The target was a universal stress protein from Myxococcales.

Target sequence: MSDAAHPEIFQRILVPVDFVDAGDDELEPGAQAVVVNDHRIVFTGPTLRAITMATALGRVTGATVRLVHSTPPLQTSTVYSGPVSLPSALIQEIHDRAKATSTEALQKIGPEFAEGVTLEFAVRPGQPLAVVLEEAERFRPDLIVMAASGRSRVARFFVGSTADRVIRQASCPVMVVPADGR

Starting binder sequence: MEVKFEIDEEELKKSKKDDKEIKKMKKKAEAIAEVLKEMIRNDSYIIYFNLDKGHYIPVEFRLD

Modelled complex:
Amino acid sequence: MSDAAHPEIFQRILVPVDFVDAGDDELEPGAQAVVVNDHRIVFTGPTLRAITMATALGRVTGATVRLVHSTPPLQTSTVYSGPVSLPSALIQEIHDRAKATSTEALQKIGPEFAEGVTLEFAVRPGQPLAVVLEEAERFRPDLIVMAASGRSRVARFFVGSTADRVIRQASCPVMVVPADGR
Amino acid sequence: MEVKFEIDEEELKKSKKDDKEIKKMKKKAEAIAEVLKEMIRNDSYIIYFNLDKGHYIPVEFRLD
């Protein structure tokens, strides 16, 4: 590979990835859908551009790129607020299904981006901010590449709520991909 | 392909970091620009360098 003077930067790139079950909703420009167990899972344009940017960088630098997705915490996946606890076997089954579905979605979208780069997936239960920061502690990235949270871009400093919180708390540089693809 | 970058000078002044830390950030930005030159894209990107907890320096990279 190249003997460029830059092999020591962007060797470990973390990409927070969000996706939703869209049902019949019309796809936004740049979005892609995959089908997993009769669910139509949609990756937004900004999310896909973040993956594209990270893997393009990774092909240049020889990086490992890790995609991280948060699944809802088991106690809040059904919007419960009472003292009811679920049997542990059911809790585990719900968790296993969410993890499997999300992992399959990543595996279906991933090959498009994997040429020439080491691509890894992590699926963790928890709130998005916590999952991203905890995965950064495990993975020790030297760059985080993430999508804006779908708000309209305002100048070059647009930041969504999760992206803004990651930028404020990350211990490495953060690249934010604009919502409008420009 | 040429990559240029602009540092947000207003935020840089607020950082109160010494010249050594600022120089390290600028050197990293230069290295990033060199990596970006090898990409086939015509977009601009903002990278946020977190120099202090809760304070970050936006650096915009543009591909010509």

All structures and changes in binding were predicted by computer, not measured at the bench.

The first design carried p.Ile47Trp in the binder's first strand, where isoleucine had rested against target Met175. The predicted consequence for complex formation was a large loss. The variant could not be placed reliably on the target, perhaps because tryptophan was too bulky for this site, and Ile47 stayed.

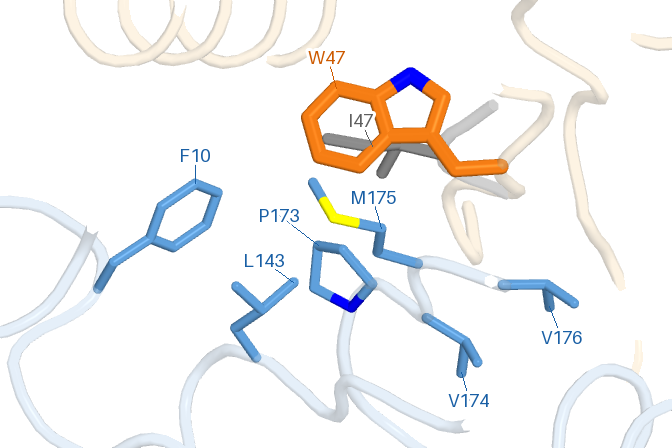
The p.Ile47Trp edit near target Pro173 and Met175, with the old side chain gray, the new one orange and target residues blue. Dashes in these pictures mark polar contacts in a single prediction; the text follows the consensus of the predictions, so the two can differ.

The next design combined p.Lys28Gln in the second helix with p.Asn50Pro in the first strand. Lysine had grazed target Pro173, while asparagine had hydrogen-bonded to the backbone of target Ile167, Arg168 and Ala170. If both edits were made, the prediction ran, binding would be improved. Glutamine lay against target Ile9 and Pro173, and proline against target Ser171, Cys172 and Pro173. Closer packing may have outweighed the lost hydrogen bonds, although neither edit could be credited alone. Both were carried forward.

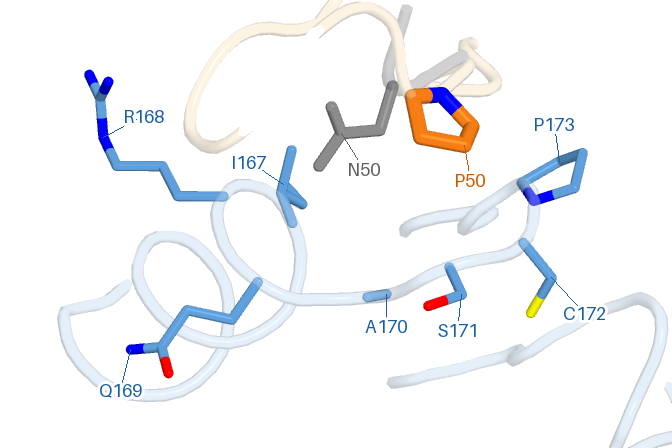
The p.Asn50Pro edit beside the target stretch from Ile167 to Pro173.

The edit p.Glu38Lys reversed a charge on the second helix, where glutamate had touched target Val60. Next to the best design so far, the variant was predicted to bind about equally well. Lysine also touched Val60, suggesting that the side chain's hydrocarbon stem mattered more than its charge. Glu38 was retained.

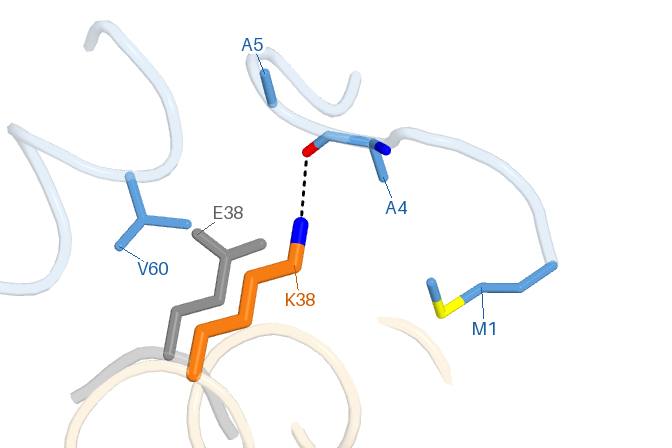
The p.Glu38Lys edit near target Ala4, Ala5 and Val60.

The binder was then altered by p.Gln28His, replacing the glutamine against target Ile9 and Pro173. Its modelled grip stayed much as it was. Histidine kept only the Ile9 contact, apparently an adequate polar substitute, but was not adopted.

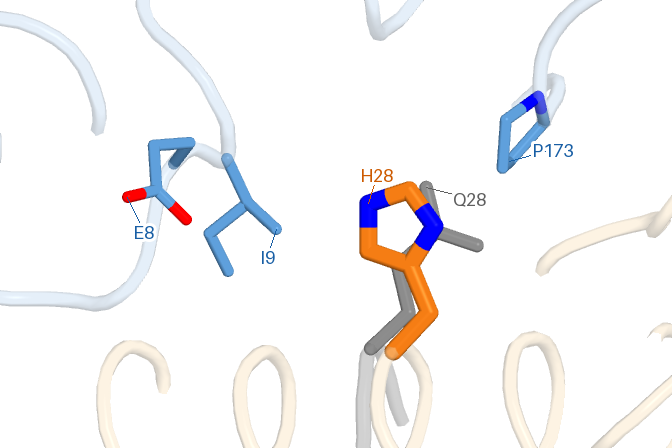
The p.Gln28His edit with target Glu8, Ile9 and Pro173.

Another design paired p.Ala31Leu, at a helix position touching target Ile9, with p.Phe49Asp, at a strand position touching target Pro173. All told, it was predicted to bind far more weakly. No dependable bound arrangement emerged, and both edits were dropped. Putting a charge where an aromatic ring had met proline was plausibly costly, though the leucine may have contributed.

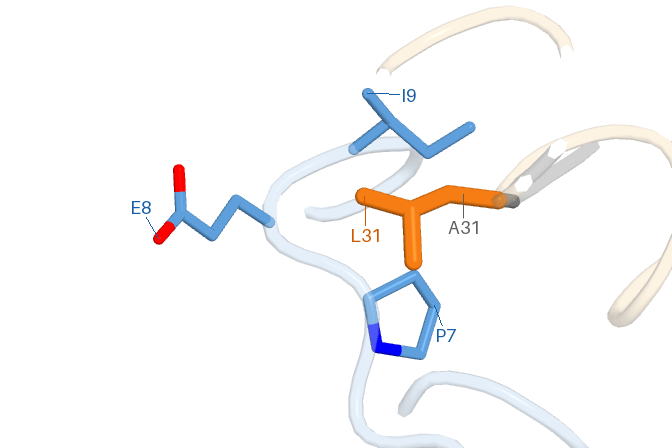
The p.Ala31Leu edit, overlaid on the earlier design's pose, near target Pro7, Glu8 and Ile9.

The edits p.Phe49Val and p.Pro50Ala changed strand neighbours that together had covered target Ser171, Cys172 and Pro173. The computed effect on complex formation was a large loss. The binder's placement was again uncertain, and neither edit was kept. Shrinking both side chains probably left too little surface against this target loop.

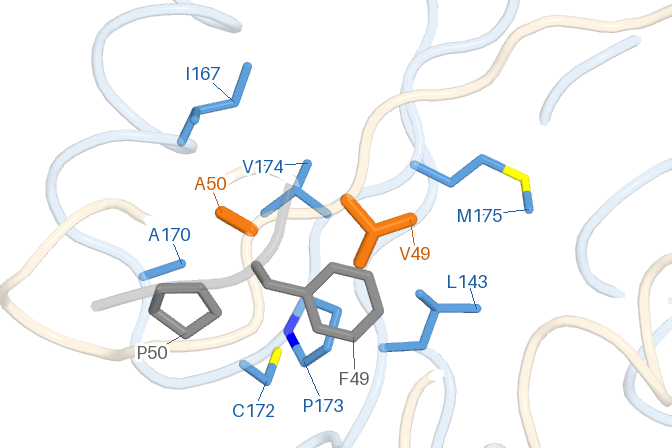
The p.Phe49Val and p.Pro50Ala edits, overlaid on the earlier design's pose, near target Cys172 and Pro173.

With p.Tyr48Phe, a hydroxyl was removed from a strand residue touching target Ile167, Val174 and Val176. Were this edit made, binding would be expected to remain about the same. Phenylalanine still met Ile167 and Val176 and preserved the backbone hydrogen bond to Val174, so the hydroxyl seemed dispensable. The binder kept Tyr48.

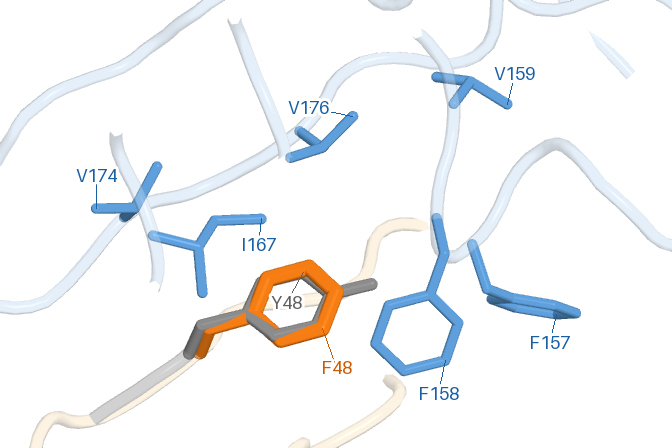
The p.Tyr48Phe edit among target Ile167, Val174 and Val176.

Next came p.Glu34Tyr, at a second-helix position with no consistent target contact. Beside the best design so far, this variant bound about as well in the prediction. Tyrosine found no lasting partner either, which probably explained the indifference, and the edit was set aside.

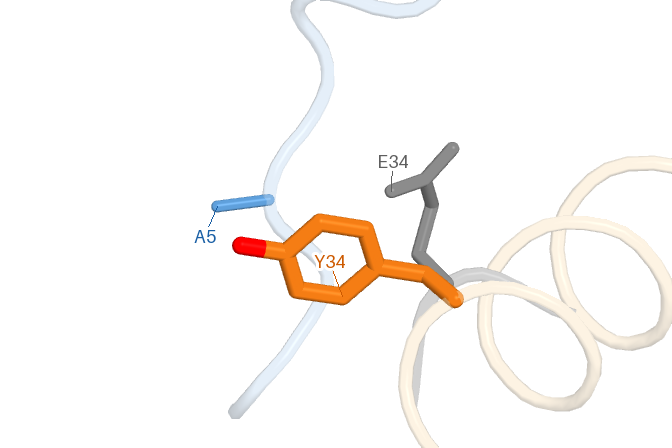
The p.Glu34Tyr edit near target Ala5.

The binder was next changed by p.Ala31Phe, where the helix's small alanine had touched target Ile9. Its predicted grip was thereby tightened. The ring reached target His6, Ile9, Phe10, Leu57, Val60 and Thr61, apparently filling a largely hydrophobic patch that alanine could not span. The binder also shifted, giving up some contacts while bringing its Ile32 onto target Met175 and its Leu36 onto target Met53. This became the best design so far.

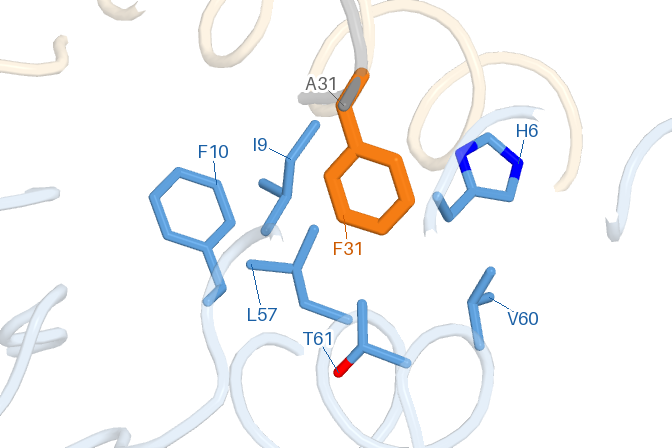
The p.Ala31Phe edit, with the old binder overlaid on the new pose, among target Ile9, Phe10, Leu57 and Val60.

The following design joined p.Val35Leu and p.Phe49Thr. The helix valine had sat against target Ala56 and Leu57, and the strand phenylalanine against target Pro173. Overall, predicted binding was far weaker. Leucine met target Val60 instead, threonine scarcely reached Pro173, and binder Phe31 lost target Phe10 and Leu57. Crowding at the helix, thinner packing at the strand, or both could have been responsible. Neither edit survived.

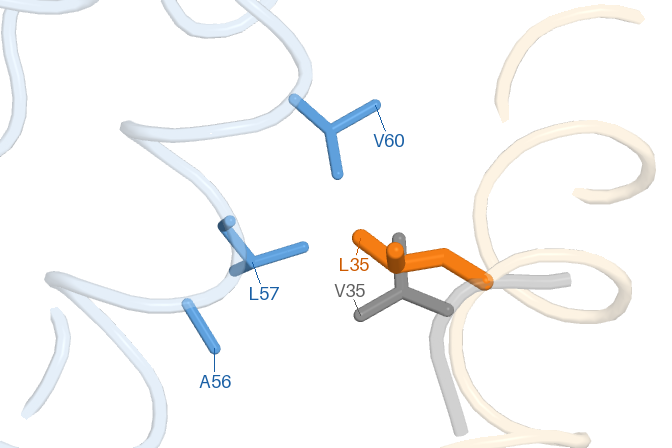
The p.Val35Leu edit facing target Ala56, Leu57 and Val60.

In p.Pro50Met, a flexible chain replaced the ring lying on target Cys172 and Pro173. The result for modelled complex formation was a large loss. Methionine touched target Ser171 instead, and the binder's second helix lost some packing. Proline's compact, rigid shape seemed to suit this target loop, and it was retained.

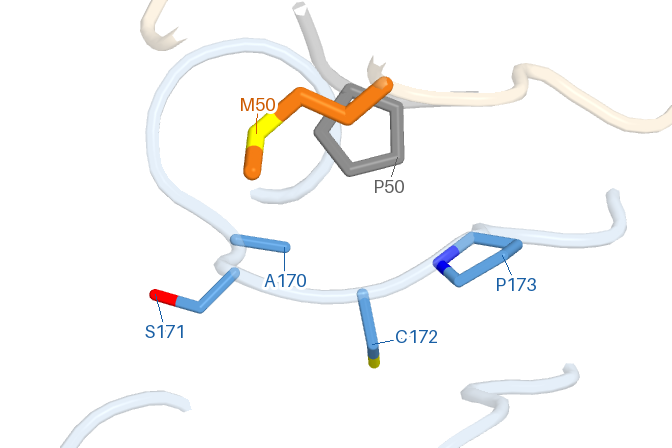
The p.Pro50Met edit beside target Ser171, Cys172 and Pro173.

The edits p.Asn42His and p.Tyr45Trp came together. The helix asparagine had brushed target Gly181, and the loop tyrosine had leaned on target Met53, Val177 and Pro178. If both were made, binding would be expected to suffer badly. Histidine just reached target Arg182, while tryptophan exchanged Pro178 for target Met175. These modest changes did not explain so large a drop. Both edits were discarded.

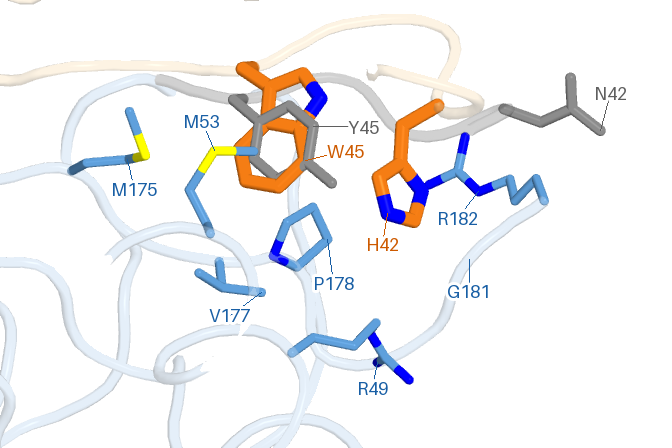
The p.Asn42His and p.Tyr45Trp edits near target Met53, Met175, Val177 and Arg182.

The edit p.Gln28Leu replaced the helix glutamine, which by now rested on target Phe10. Compared with the best design so far, the variant was predicted to bind worse. Leucine touched target Ile9 as well as Phe10, but binder Phe31 lost target Leu57, binder Ile32 lost target Met175, and the salt bridge from binder Asp43 to target Arg49 disappeared. Extra local packing may have unsettled the wider fit, and Gln28 stayed.

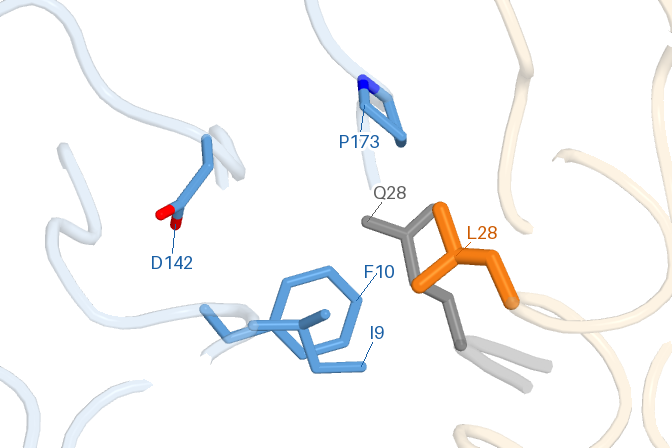
The p.Gln28Leu edit with target Ile9, Phe10 and Pro173.

The second helix was altered by p.Ile32Asn, where isoleucine had contacted target Phe10 and Met175. The binder's computed grip was greatly loosened. Asparagine kept only Phe10, and the salt bridge to target Arg49 was again lost. A polar amide probably suited these greasy neighbours poorly. The edit was rejected.

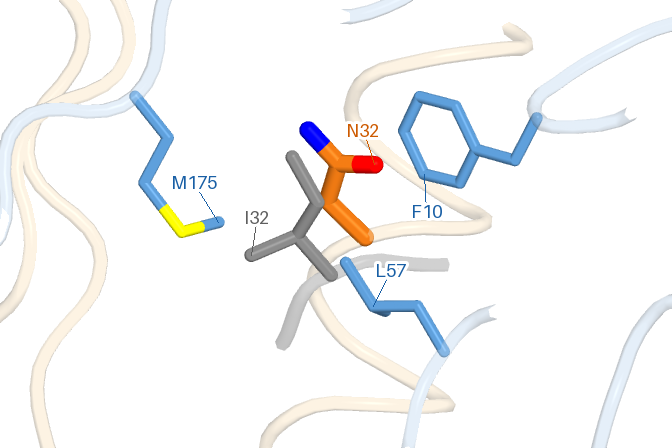
The p.Ile32Asn edit among target Phe10, Leu57 and Met175.

Then p.Tyr45Pro replaced the tyrosine just before the first strand, which had touched target Met53, Val177 and Pro178. All told, this variant was predicted to bind far more strongly. Proline settled against target Met53 and Met175, binder Leu36 gained target Leu57 and Met175, and binder Asp43 added packing against target Arg49. The smaller ring may have stiffened the loop and let its neighbours approach more closely. The edit was carried forward.

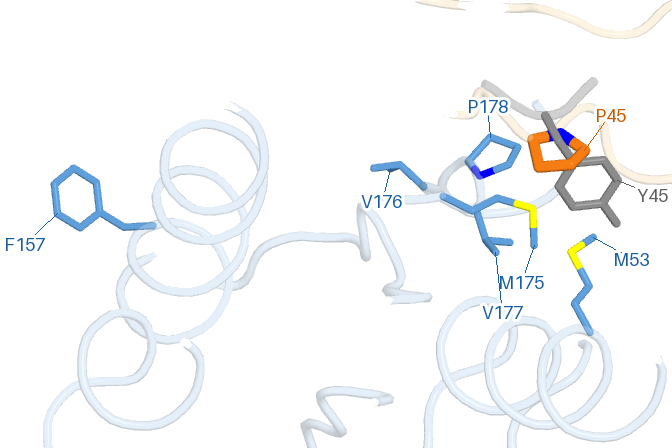
The p.Tyr45Pro edit near target Met53, Met175, Val177 and Pro178.

In the first helix, p.Glu10Asp shortened a side chain that had no persistent target contact. It made no appreciable difference to predicted complex formation. Aspartate likewise lay away from the interface, the likely reason, and was not kept.

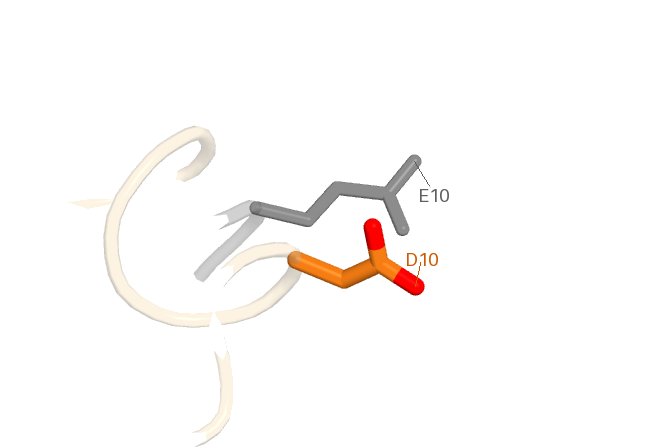
The p.Glu10Asp edit, with no target residue close enough to draw.

The edit p.Glu60Arg reversed the charge of a binder loop residue that by then lacked a regular partner on the target. If it were made, predicted binding would be essentially untouched. Arginine found no partner either, presumably lying too far away for its charge to matter, and Glu60 remained.

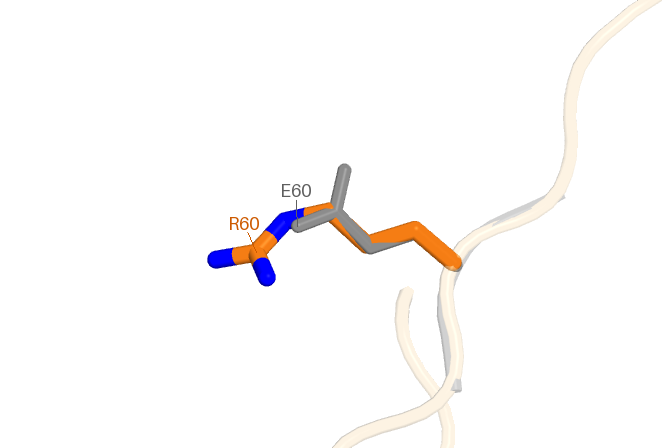
The p.Glu60Arg edit, with no target residue within drawing range.

The best design overall carried p.Lys28Gln, p.Ala31Phe, p.Tyr45Pro and p.Asn50Pro. It had a confidently modelled interface and was predicted to bind far better than the starting binder.

Final sequence: MEVKFEIDEEELKKSKKDDKEIKKMKKQAEFIAEVLKEMIRNDSPIIYFPLDKGHYIPVEFRLD

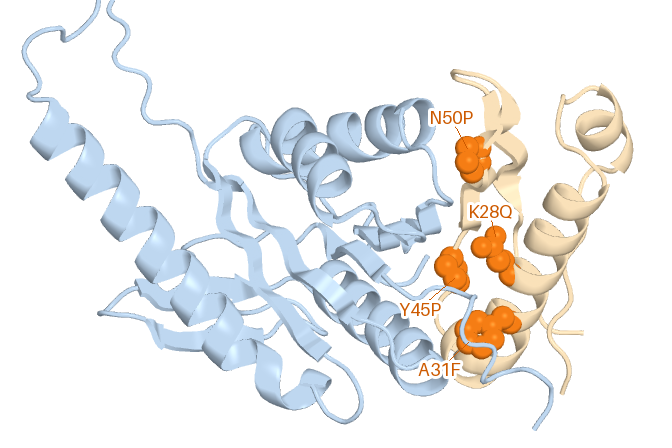
The whole final complex, with the target pale blue, the binder pale orange and side chains that differ from the start as orange spheres.

For this target, the predictions favored a hydrophobic helix face beside a strand whose backbone, at binder positions 46 and 48, hydrogen-bonded to target Val176 and Val174. On the helix, that meant an aromatic ring at 31 and nonpolar Ile32, Val35, Leu36 and Met39 covering the patch around target Phe10, Met53, Leu57 and Met175, with polar glutamine or histidine at 28. On the strand, it meant isoleucine at 47 and aromatic rings at 48 and probably 49, flanked by compact prolines at 45 and 50. Nearby, binder Asp43 paired with target Arg49, whereas binder positions 10, 34, 38 and 60 tolerated the edits tried. The predictions argued against tryptophan at 47, methionine at 50, leucine at 28 and a polar side chain at 32, and also against giving up Phe49, although that residue was only ever changed alongside another.